The starting design is an antibody Fv that sits against a helix and the neighbouring loops of its target, a DUF6894 domain-containing protein from Hyphomicrobiales. Every structure and every change in binding described here is computed, not measured.

Target sequence: MARYFFDLTNGDGPVRDDQGQEVSTREGISREVSRILADIAREELPDRGNGAISIEVRDERGQPVLTGCLSFQTRWHDEPEH

Starting design: VH: QVQLVQSGAEVKKPGASVKVSCKASGYTLTEDPLHWVRQAPGQGLEWMGYIYPAVNYKKYAQNFQDRVTMTRDTSISTAYMELSRLRSDDTAVYYCARGEWDDDDRLRVYWGQGTTVTVSS VL: DIVMSQSPSSLSASVGDRVTITCKSSQSLFSLLFGENFLAWYQQKPGKSPKLLIYWASSRASGVPDRFSGSGSGTDFTLTISSLQPEDFATYYCQQSYSYRTFGQGTKLEIK

Folding the sequences together gives this model.
């Protein structure tokens, strides 16, 4: 078990995790990132046509260990090229 | 058993602040977003905002944006909602709530028992 | 903010009746990304916390009896109780979660 900090960035600007959480495995970190991204997307993205949500995971020394990003774009195929 | 246990009733004067706590048990606080909803006497439900404790992310309803602060302390599995510059029309029951997907991929929502806040001169 | 309007404000019905409650939003609740309408229905009894009945307009929440069903799309939604039971007398709220969250003003269902 080690403590990791999950910093978020989206359209509302950056959010620093000041408390962190204990995670035991590399796969556990990745799973947590995926879960958080999906949950925030469900809460936030219904009303947005395009967007991105990023999480940067830091260890206790402040070193980045994983970055996850969820992005989506929509494009109307019947719109003029110009 | 998933439970959300809220702090007890509060009586406040106009202009004061109130901080309501919501302690989670039976699950890890960081697993899901936590919502705050209030209900004035004889009135309907009003959503105030949510916090996602895992990343300290918050989104507030527009009419509370400048008066509400949502925080958490993951070491004691507790979330907080603070409402400042209280007015008499802030008299309400304040609820915390979280969603969970069950084993059959159906949604369930757990609610705290409610915290009555009375704002009077 | 998305405004949610419920109709009627109150109604009286008997055990065994079929009841419908309607909810209208000021804009579409359909999300292209998720392919769902972000509309929920809640039940609340006096002095109790709300209980989720329906999410995504038509999906029944965990543990909710089959007599509760939701329908509608876009801006117009309906909650139906096919055969009222004594425990169904309560206030019902619709709630959108498309942009922020907004509740309807509620519909009180009383025993006739």
């Amino acid at each position: 078990m080690a403590r990791y900090f999950f910093d978020l960035t989206n359209g509302d600007g950056p959010v620093r995790d000041d408390q962190g959480q204990e995670v035991s495995t590399r796969e556990g970190i990745s799973r947590e990132v995926s879960r958080i991204l999906a949950d925030i997307a469900r809460e936030e993205l219904p009303d947005r046509g395009n967007g991105a949500i990023s999480i940067e995971v830091r260890d206790e020394r402040g070193q980045p260990v994983l970055t996850g990003c969820l992005s989506f774009q929509t494009r109307w195929h019947d719109e003029p090229e110009h | 058993q998933v439970q959300l246990v809220q702090s007890g009733a509060e009586v406040k004067k106009p202009g004061a602040s109130v901080k309501v706590s919501c302690k989670a048990s039976g699950y890890t606080l960081t697993e899901d977003p936590l919502h705050w909803v209030r209900q004035a006497p004889g009135q309907g439900l009003e959503w105030m905002g949510y916090i996602y404790p895992a990343v300290n992310y918050k989104k507030y309803a527009q009419n509370f944006q400048d008066r509400v602060t949502m925080t958490r302390d993951t070491s004691i599995s507790t979330a907080y909602m603070e409402l400042s510059r209280l007015r008499s029309d802030d008299t309400a029951v304040y609820y915390c709530a979280r969603g969970e997907w069950d084993d059959d991929d159906r949604l369930r929502v757990y609610w705290g028992q409610g915290t009555t806040v009375t704002v009077s001169s | 903010d998305i405004v949610m309007s419920q109709s009627p404000s109150s109604l009286s019905a008997s055990v065994g009746d079929r009841v419908t409650i309607t909810c209208k939003s000021s804009q579409s609740l359909f999300s292209l990304l998720f392919g769902e309408n972000f509309l929920a229905w809640y039940q609340q009894k006096p002095g109790k916390s709300p209980k989720l009945l329906i999410y995504w307009a038509s999906s029944r929440a965990s543990g909710v009896p089959d007599r509760f069903s939701g329908s509608g799309s876009g801006t117009d939604f309906t909650l139906t109780i096919s055969s009222l039971q004594p425990e169904d007398f309560a206030t019902y709220y619709c709630q959108q979660s498309y942009s922020y969250r907004t509740f309807g003003q509620g519909t009180k269902l009383e025993i006739k």

Residues are numbered sequentially along each chain. The heavy chain's CDR-H2 loop covers a hydrophobic patch formed by target Phe6, Leu8, Ile36 and Ile40, while the light chain gathers around target Pro46. Salt bridges join heavy Lys59 to target Glu44, heavy Arg72 to target Asp17 and Asp18, and light Arg101 to target Glu43. Each candidate is made from the running best and compared with it.

The first candidate is heavy Tyr50His, which replaces a CDR-H2 ring resting on target Glu43. Predicted binding is improved, and this becomes the running best. Histidine keeps the contact, while heavy Lys59 gains a salt bridge to target Asp47 and some packing on target Phe6 and Ile40 is lost. The smaller ring may let its neighbours settle differently.

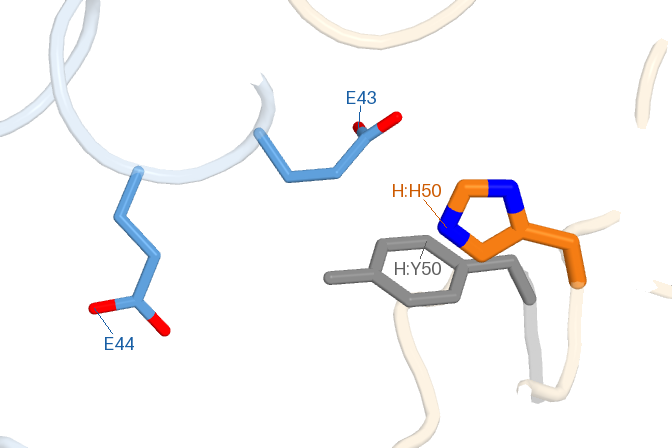
Heavy Tyr50His beside target Glu43 and Glu44, with the old side chain in gray, the new one in orange and target residues in blue. Here and below, any dashes link polar atoms that lie close in one sampled model; some don't hold up in repeat predictions, and the text doesn't count them.

Light Gly35Leu adds a side chain at a CDR-L1 position with no lasting target contact. Predicted binding is essentially unchanged, so glycine stays. Leucine also fails to engage the target, which probably explains the indifference.

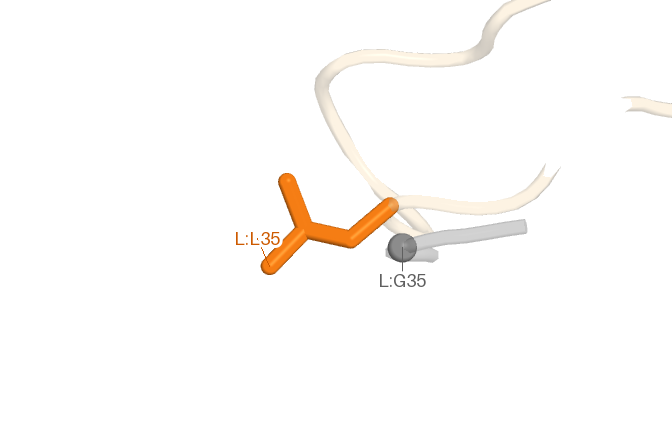
Light Gly35Leu, with no target residue near enough to be drawn.

Heavy Val55Thr puts a hydroxyl in place of a methyl group on a CDR-H2 residue that lies against target Leu8 and Ile36. Predicted affinity falls sharply. The complex cannot be modelled reliably, so a penalty for burying the hydroxyl is only one possibility.

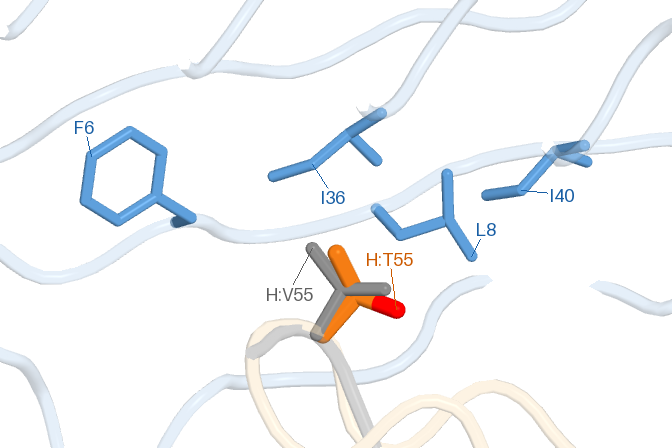
Heavy Val55Thr among target Phe6, Leu8, Ile36 and Ile40.

In CDR-H1, heavy Thr30Ser trims a residue that only grazes target Gln21, Glu32 and Arg35. The predicted effect is neutral, and threonine is retained. Serine makes no persistent contact, but heavy Glu31 gains packing and a salt bridge to target Arg35, perhaps offsetting the small loss.

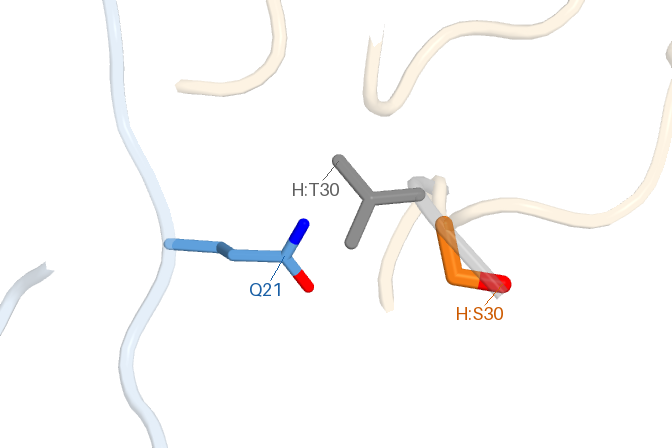
Heavy Thr30Ser near target Gln21.

The next candidate is heavy Thr28Lys + His50Tyr. The threonine, in CDR-H1, has no stable contact, and the histidine rests on target Glu43. The pair is predicted to boost binding greatly and becomes the running best. The antibody shifts on the target: heavy Lys28 brushes target Glu22, the restored tyrosine hydrogen bonds to target Glu44, heavy His35 bonds to target Glu43, and heavy Pro33 meets target Asp39. Heavy Lys59 gives up its bridge to target Asp47. Because this design differs from the start only by heavy Lys28, the lysine is the likely source of the net gain, perhaps through attraction to an acidic target.

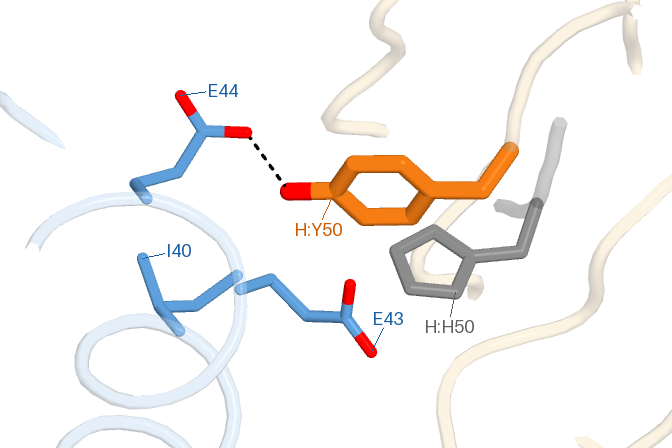
Heavy His50Tyr with target Ile40, Glu43 and Glu44.

Heavy Val55Thr is now made in this new setting, where valine touches target Phe6, Leu8 and Ile36. The predicted effect is strongly negative. Threonine reaches the same residues, but hydrogen bonds from heavy His35 to target Glu43 and from light Ser31 to target Pro46 disappear. In this background, a polar group in the patch may unsettle distant contacts.

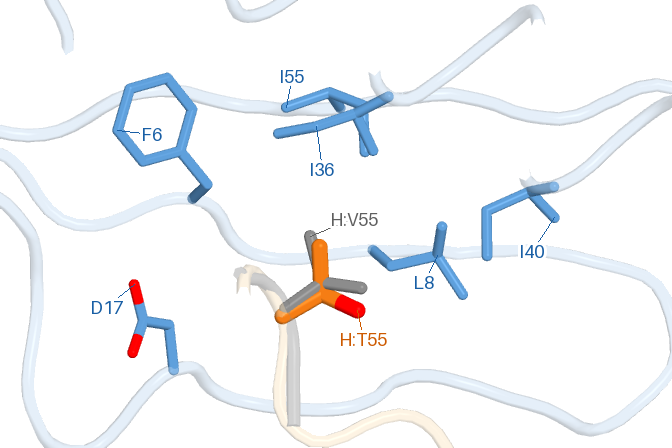
Heavy Val55Thr with nearby target residues, including Phe6, Leu8 and Ile36.

Heavy Tyr57Asn exchanges a CDR-H2 ring for a short amide. The tyrosine lies against target Leu8, Asp12 and Glu44 and hydrogen bonds to target Asn10, Asp12 and Glu44. Predicted binding is greatly reduced, and no dependable pose emerges. Asparagine is probably too short to span these partners.

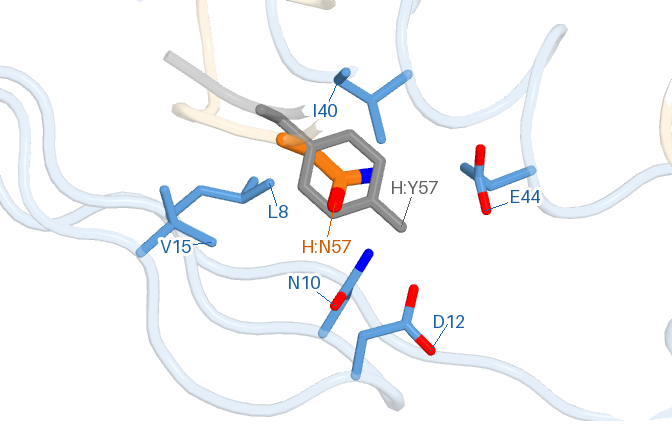
Heavy Tyr57Asn laid onto the earlier design's pose, near target Leu8, Asn10, Asp12 and Glu44.

Light Ser31Thr adds a methyl group to a CDR-L1 serine that touches target Pro46 and hydrogen bonds to its backbone. This is predicted to diminish binding severely. Threonine still touches the proline but loses the bond, and several heavy chain contacts go too. The branch may keep the hydroxyl from pointing at its partner.

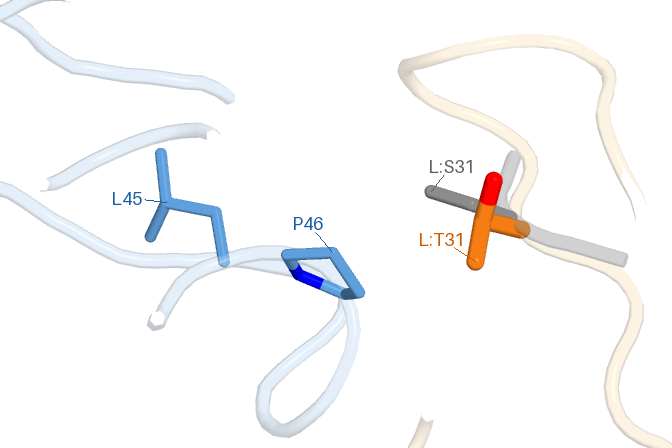
Light Ser31Thr beside target Leu45 and Pro46.

In the same loop, light Leu33Val + Phe34Ser changes a leucine that contacts target Leu45 and Phe72 and a phenylalanine that covers target Ala41, Arg42 and Pro46. Predicted affinity falls steeply, and the antibody's placement becomes uncertain. Loss of hydrophobic surface is the likely cause, though the two substitutions cannot be judged separately.

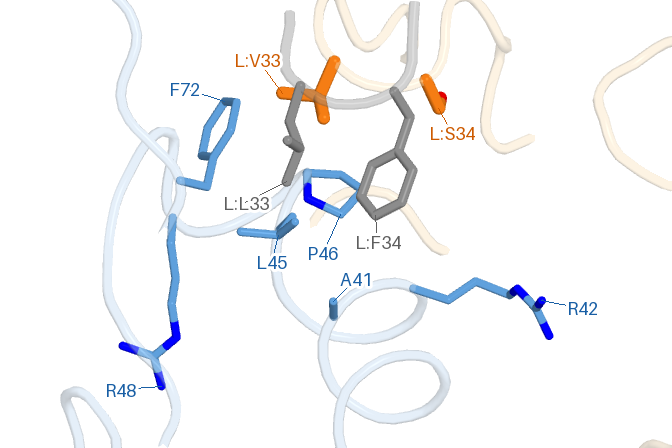
Light Leu33Val + Phe34Ser with target residues including Ala41, Arg42, Leu45, Pro46 and Phe72.

Heavy Tyr57His places a smaller polar ring where tyrosine meets target Leu8 and bonds to target Asn10, Asp12 and Glu44. The result is a large reduction in predicted binding. Histidine holds on to target Leu8 and Glu44 only, and heavy Lys59 loses a salt bridge to target Asp12. The shorter ring apparently cannot reach that target loop.

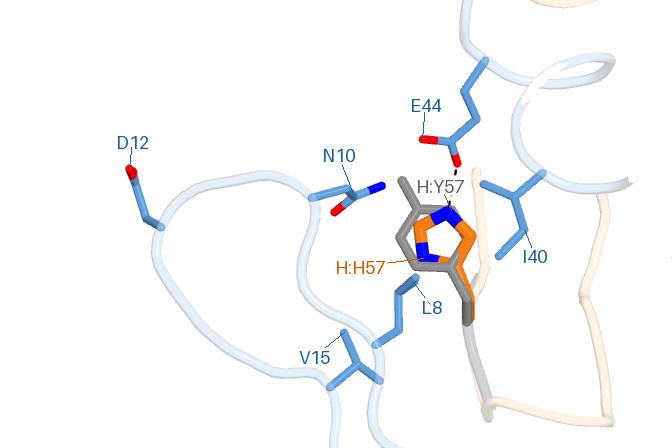
Heavy Tyr57His near target Leu8, Asn10, Asp12 and Glu44.

Heavy Tyr52Asp replaces a CDR-H2 tyrosine that hydrogen bonds to target Arg35 and Asp39 and lies along the target helix at Ile36, Asp39 and Ile40. The predicted effect is negative and large, with no trustworthy model of the complex. Aspartate would remove the ring's packing and bring a negative charge near target Asp39, and either could contribute.

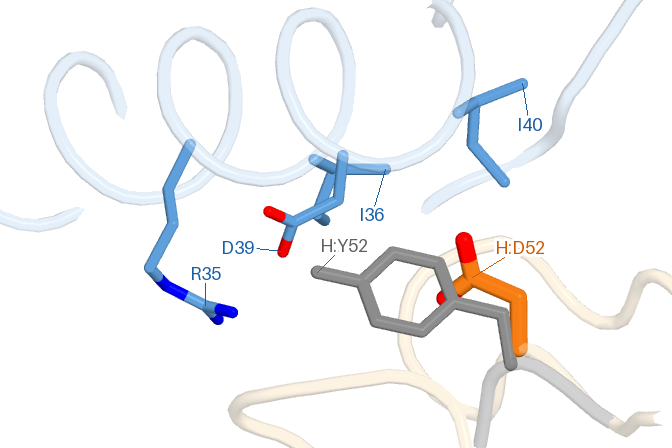
Heavy Tyr52Asp laid onto the earlier design's pose, with target Arg35, Ile36, Asp39 and Ile40.

In CDR-L3, light Tyr98Gly removes a side chain that leans on target Pro46 and Asp47. Predicted binding is much reduced. Glycine scarcely reaches either residue, and heavy Pro33 and Trp101 lose their packing on the target helix. The ring may steady the wider interface, and glycine may also loosen the loop.

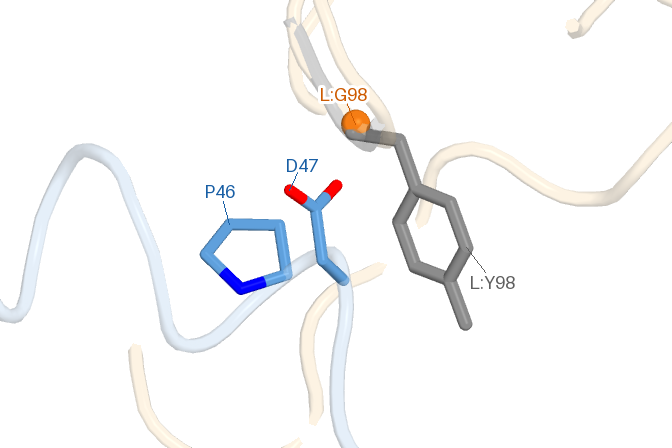
Light Tyr98Gly beside target Pro46 and Asp47.

Heavy Tyr57Phe removes only the hydroxyl from the tyrosine that bonds to target Asn10, Asp12 and Glu44. Predicted affinity falls a long way. The ring still rests on target Leu8 and Glu44, but the hydrogen bonds vanish, as does the bridge from heavy Lys59 to target Asp12. Together with the asparagine and histidine results, this suggests that the site needs a hydroxyl held at tyrosine's full reach.

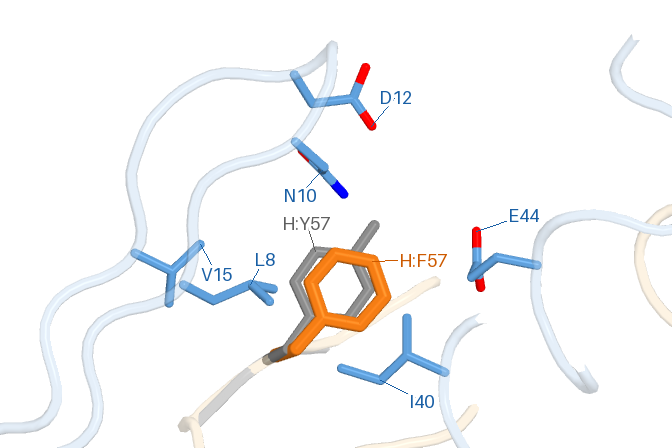
Heavy Tyr57Phe near target Leu8, Asn10, Asp12 and Glu44.

Light Tyr98Lys substitutes a flexible, positive side chain for the ring on target Pro46 and Asp47. It is predicted to diminish binding. Lysine touches both residues and adds a bond between its backbone and that of target Asp47, but forms no salt bridge, and heavy Lys59 loses its bridge to target Asp12. Its long chain may replace part of the ring's packing, which would explain a milder loss than with glycine.

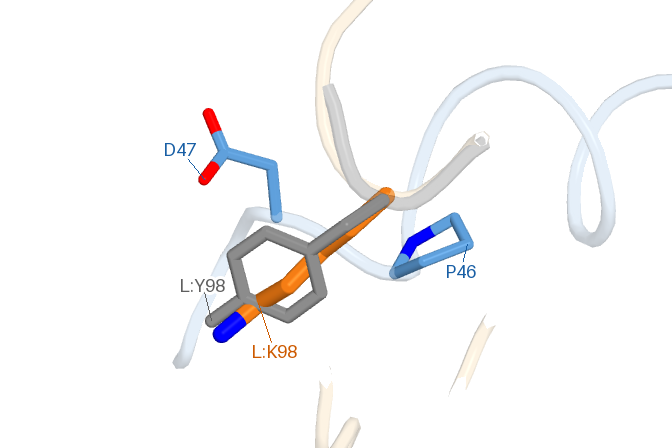
Light Tyr98Lys beside target Pro46 and Asp47.

Heavy Thr30Asn alters a threonine that now nestles against target Gln21 and hydrogen bonds to it, while its backbone bonds to target Arg35. Predicted binding is reduced. Asparagine keeps both bonds but loses the packing, so its shape may fit less well. Serine was tolerated earlier, but that was before this close contact had formed.

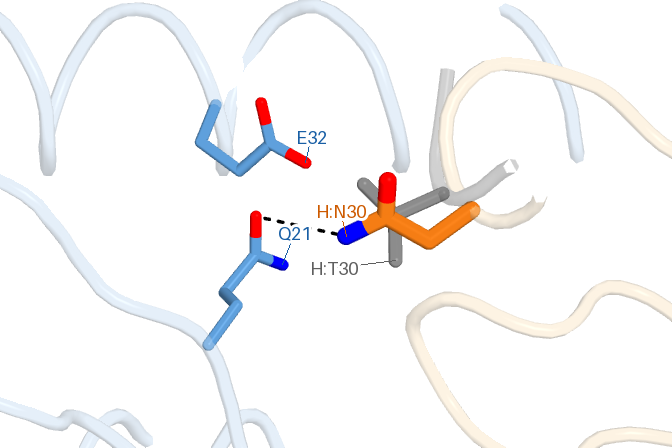
Heavy Thr30Asn with target Gln21 and Glu32.

In CDR-H3, heavy Glu100His replaces an acidic residue that has no sustained contact with the target. Predicted affinity rises, and the candidate becomes the running best. Histidine makes no stable contact either, but heavy Asp105 gains a salt bridge to target Arg42, while heavy Tyr57 loses its packing on target Asp12. The benefit seems indirect, coming from a rearranged loop or from less negative charge facing an acidic target.

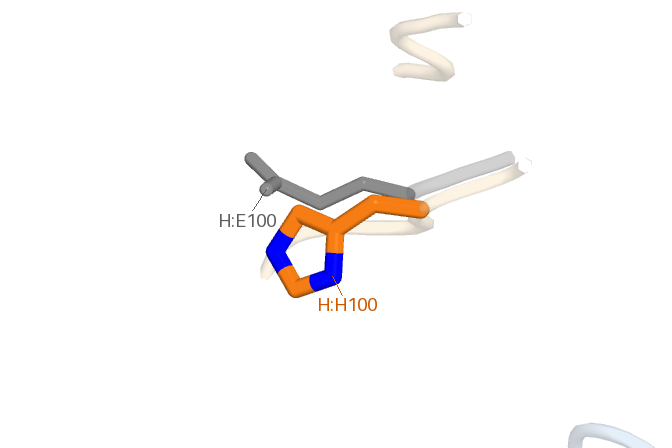
Heavy Glu100His, with no target residue near enough to be drawn.

On this running best, heavy Val55Thr again changes the valine that touches target Phe6, Leu8 and Ile36. Predicted binding is about unchanged, and valine stays. Threonine keeps the same contacts, and nothing is lost elsewhere. Its cost evidently depends on the rest of the design, though the contacts do not explain why.

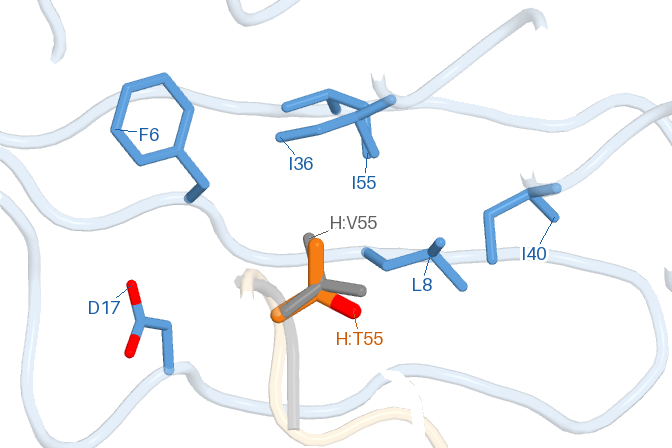
Heavy Val55Thr surrounded by target residues including Phe6, Leu8 and Ile36.

Heavy Val55Trp + Lys59Arg enlarges both the valine on that patch and a lysine that pairs with target Glu44 close to target Arg48. The predicted effect is strongly negative, and the pose is left unresolved. Tryptophan may overfill the patch, or arginine may sit poorly beside target Arg48, but neither substitution is tested alone.

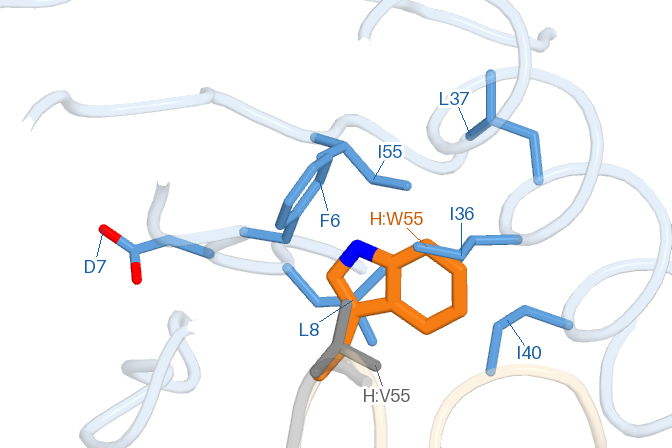
Heavy Val55Trp laid onto the earlier design's pose, among target residues including Phe6, Leu8, Ile36 and Ile40.

The best design overall carries heavy Thr28Lys + Glu100His, with heavy position 50 back at its original tyrosine. Its predicted binding is greatly improved over the start, and its interface is modelled with confidence.

Final design: VH: QVQLVQSGAEVKKPGASVKVSCKASGYKLTEDPLHWVRQAPGQGLEWMGYIYPAVNYKKYAQNFQDRVTMTRDTSISTAYMELSRLRSDDTAVYYCARGHWDDDDRLRVYWGQGTTVTVSS VL: DIVMSQSPSSLSASVGDRVTITCKSSQSLFSLLFGENFLAWYQQKPGKSPKLLIYWASSRASGVPDRFSGSGSGTDFTLTISSLQPEDFATYYCQQSYSYRTFGQGTKLEIK

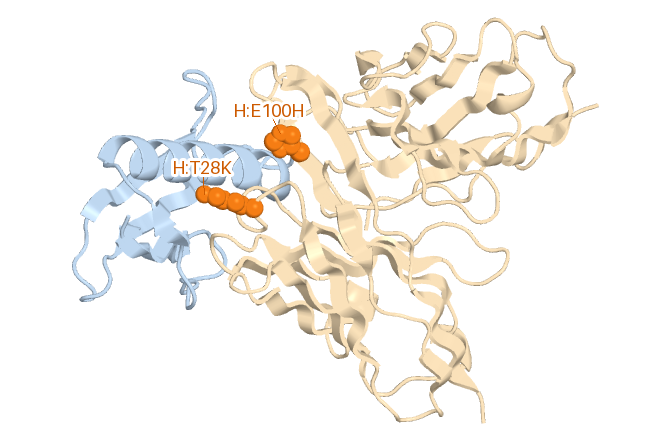
The final complex, with the target in pale blue, the antibody in pale orange and the side chains of heavy Thr28Lys + Glu100His as orange spheres.

Against this target, the predictions favor an interface carried by CDR-H2 on one side and the light chain loops on the other. Heavy Tyr52 and Tyr57 supply both rings for packing and hydroxyls for hydrogen bonds, and a compact hydrophobic valine is the most dependable choice at heavy position 55. Around target Pro46, the preference is for a small hydrogen bond donor at light Ser31, hydrophobic bulk across light Leu33 and Phe34, and a ring at light Tyr98.

The predictions argue against shrinking these packing residues, removing the hydroxyl of heavy Tyr57, branching light Ser31, placing an acid at heavy position 52, or enlarging heavy positions 55 and 59 together. They favor keeping the central contacts intact and adjusting their surroundings, where both retained substitutions make the antibody's charge more positive toward an acidic target.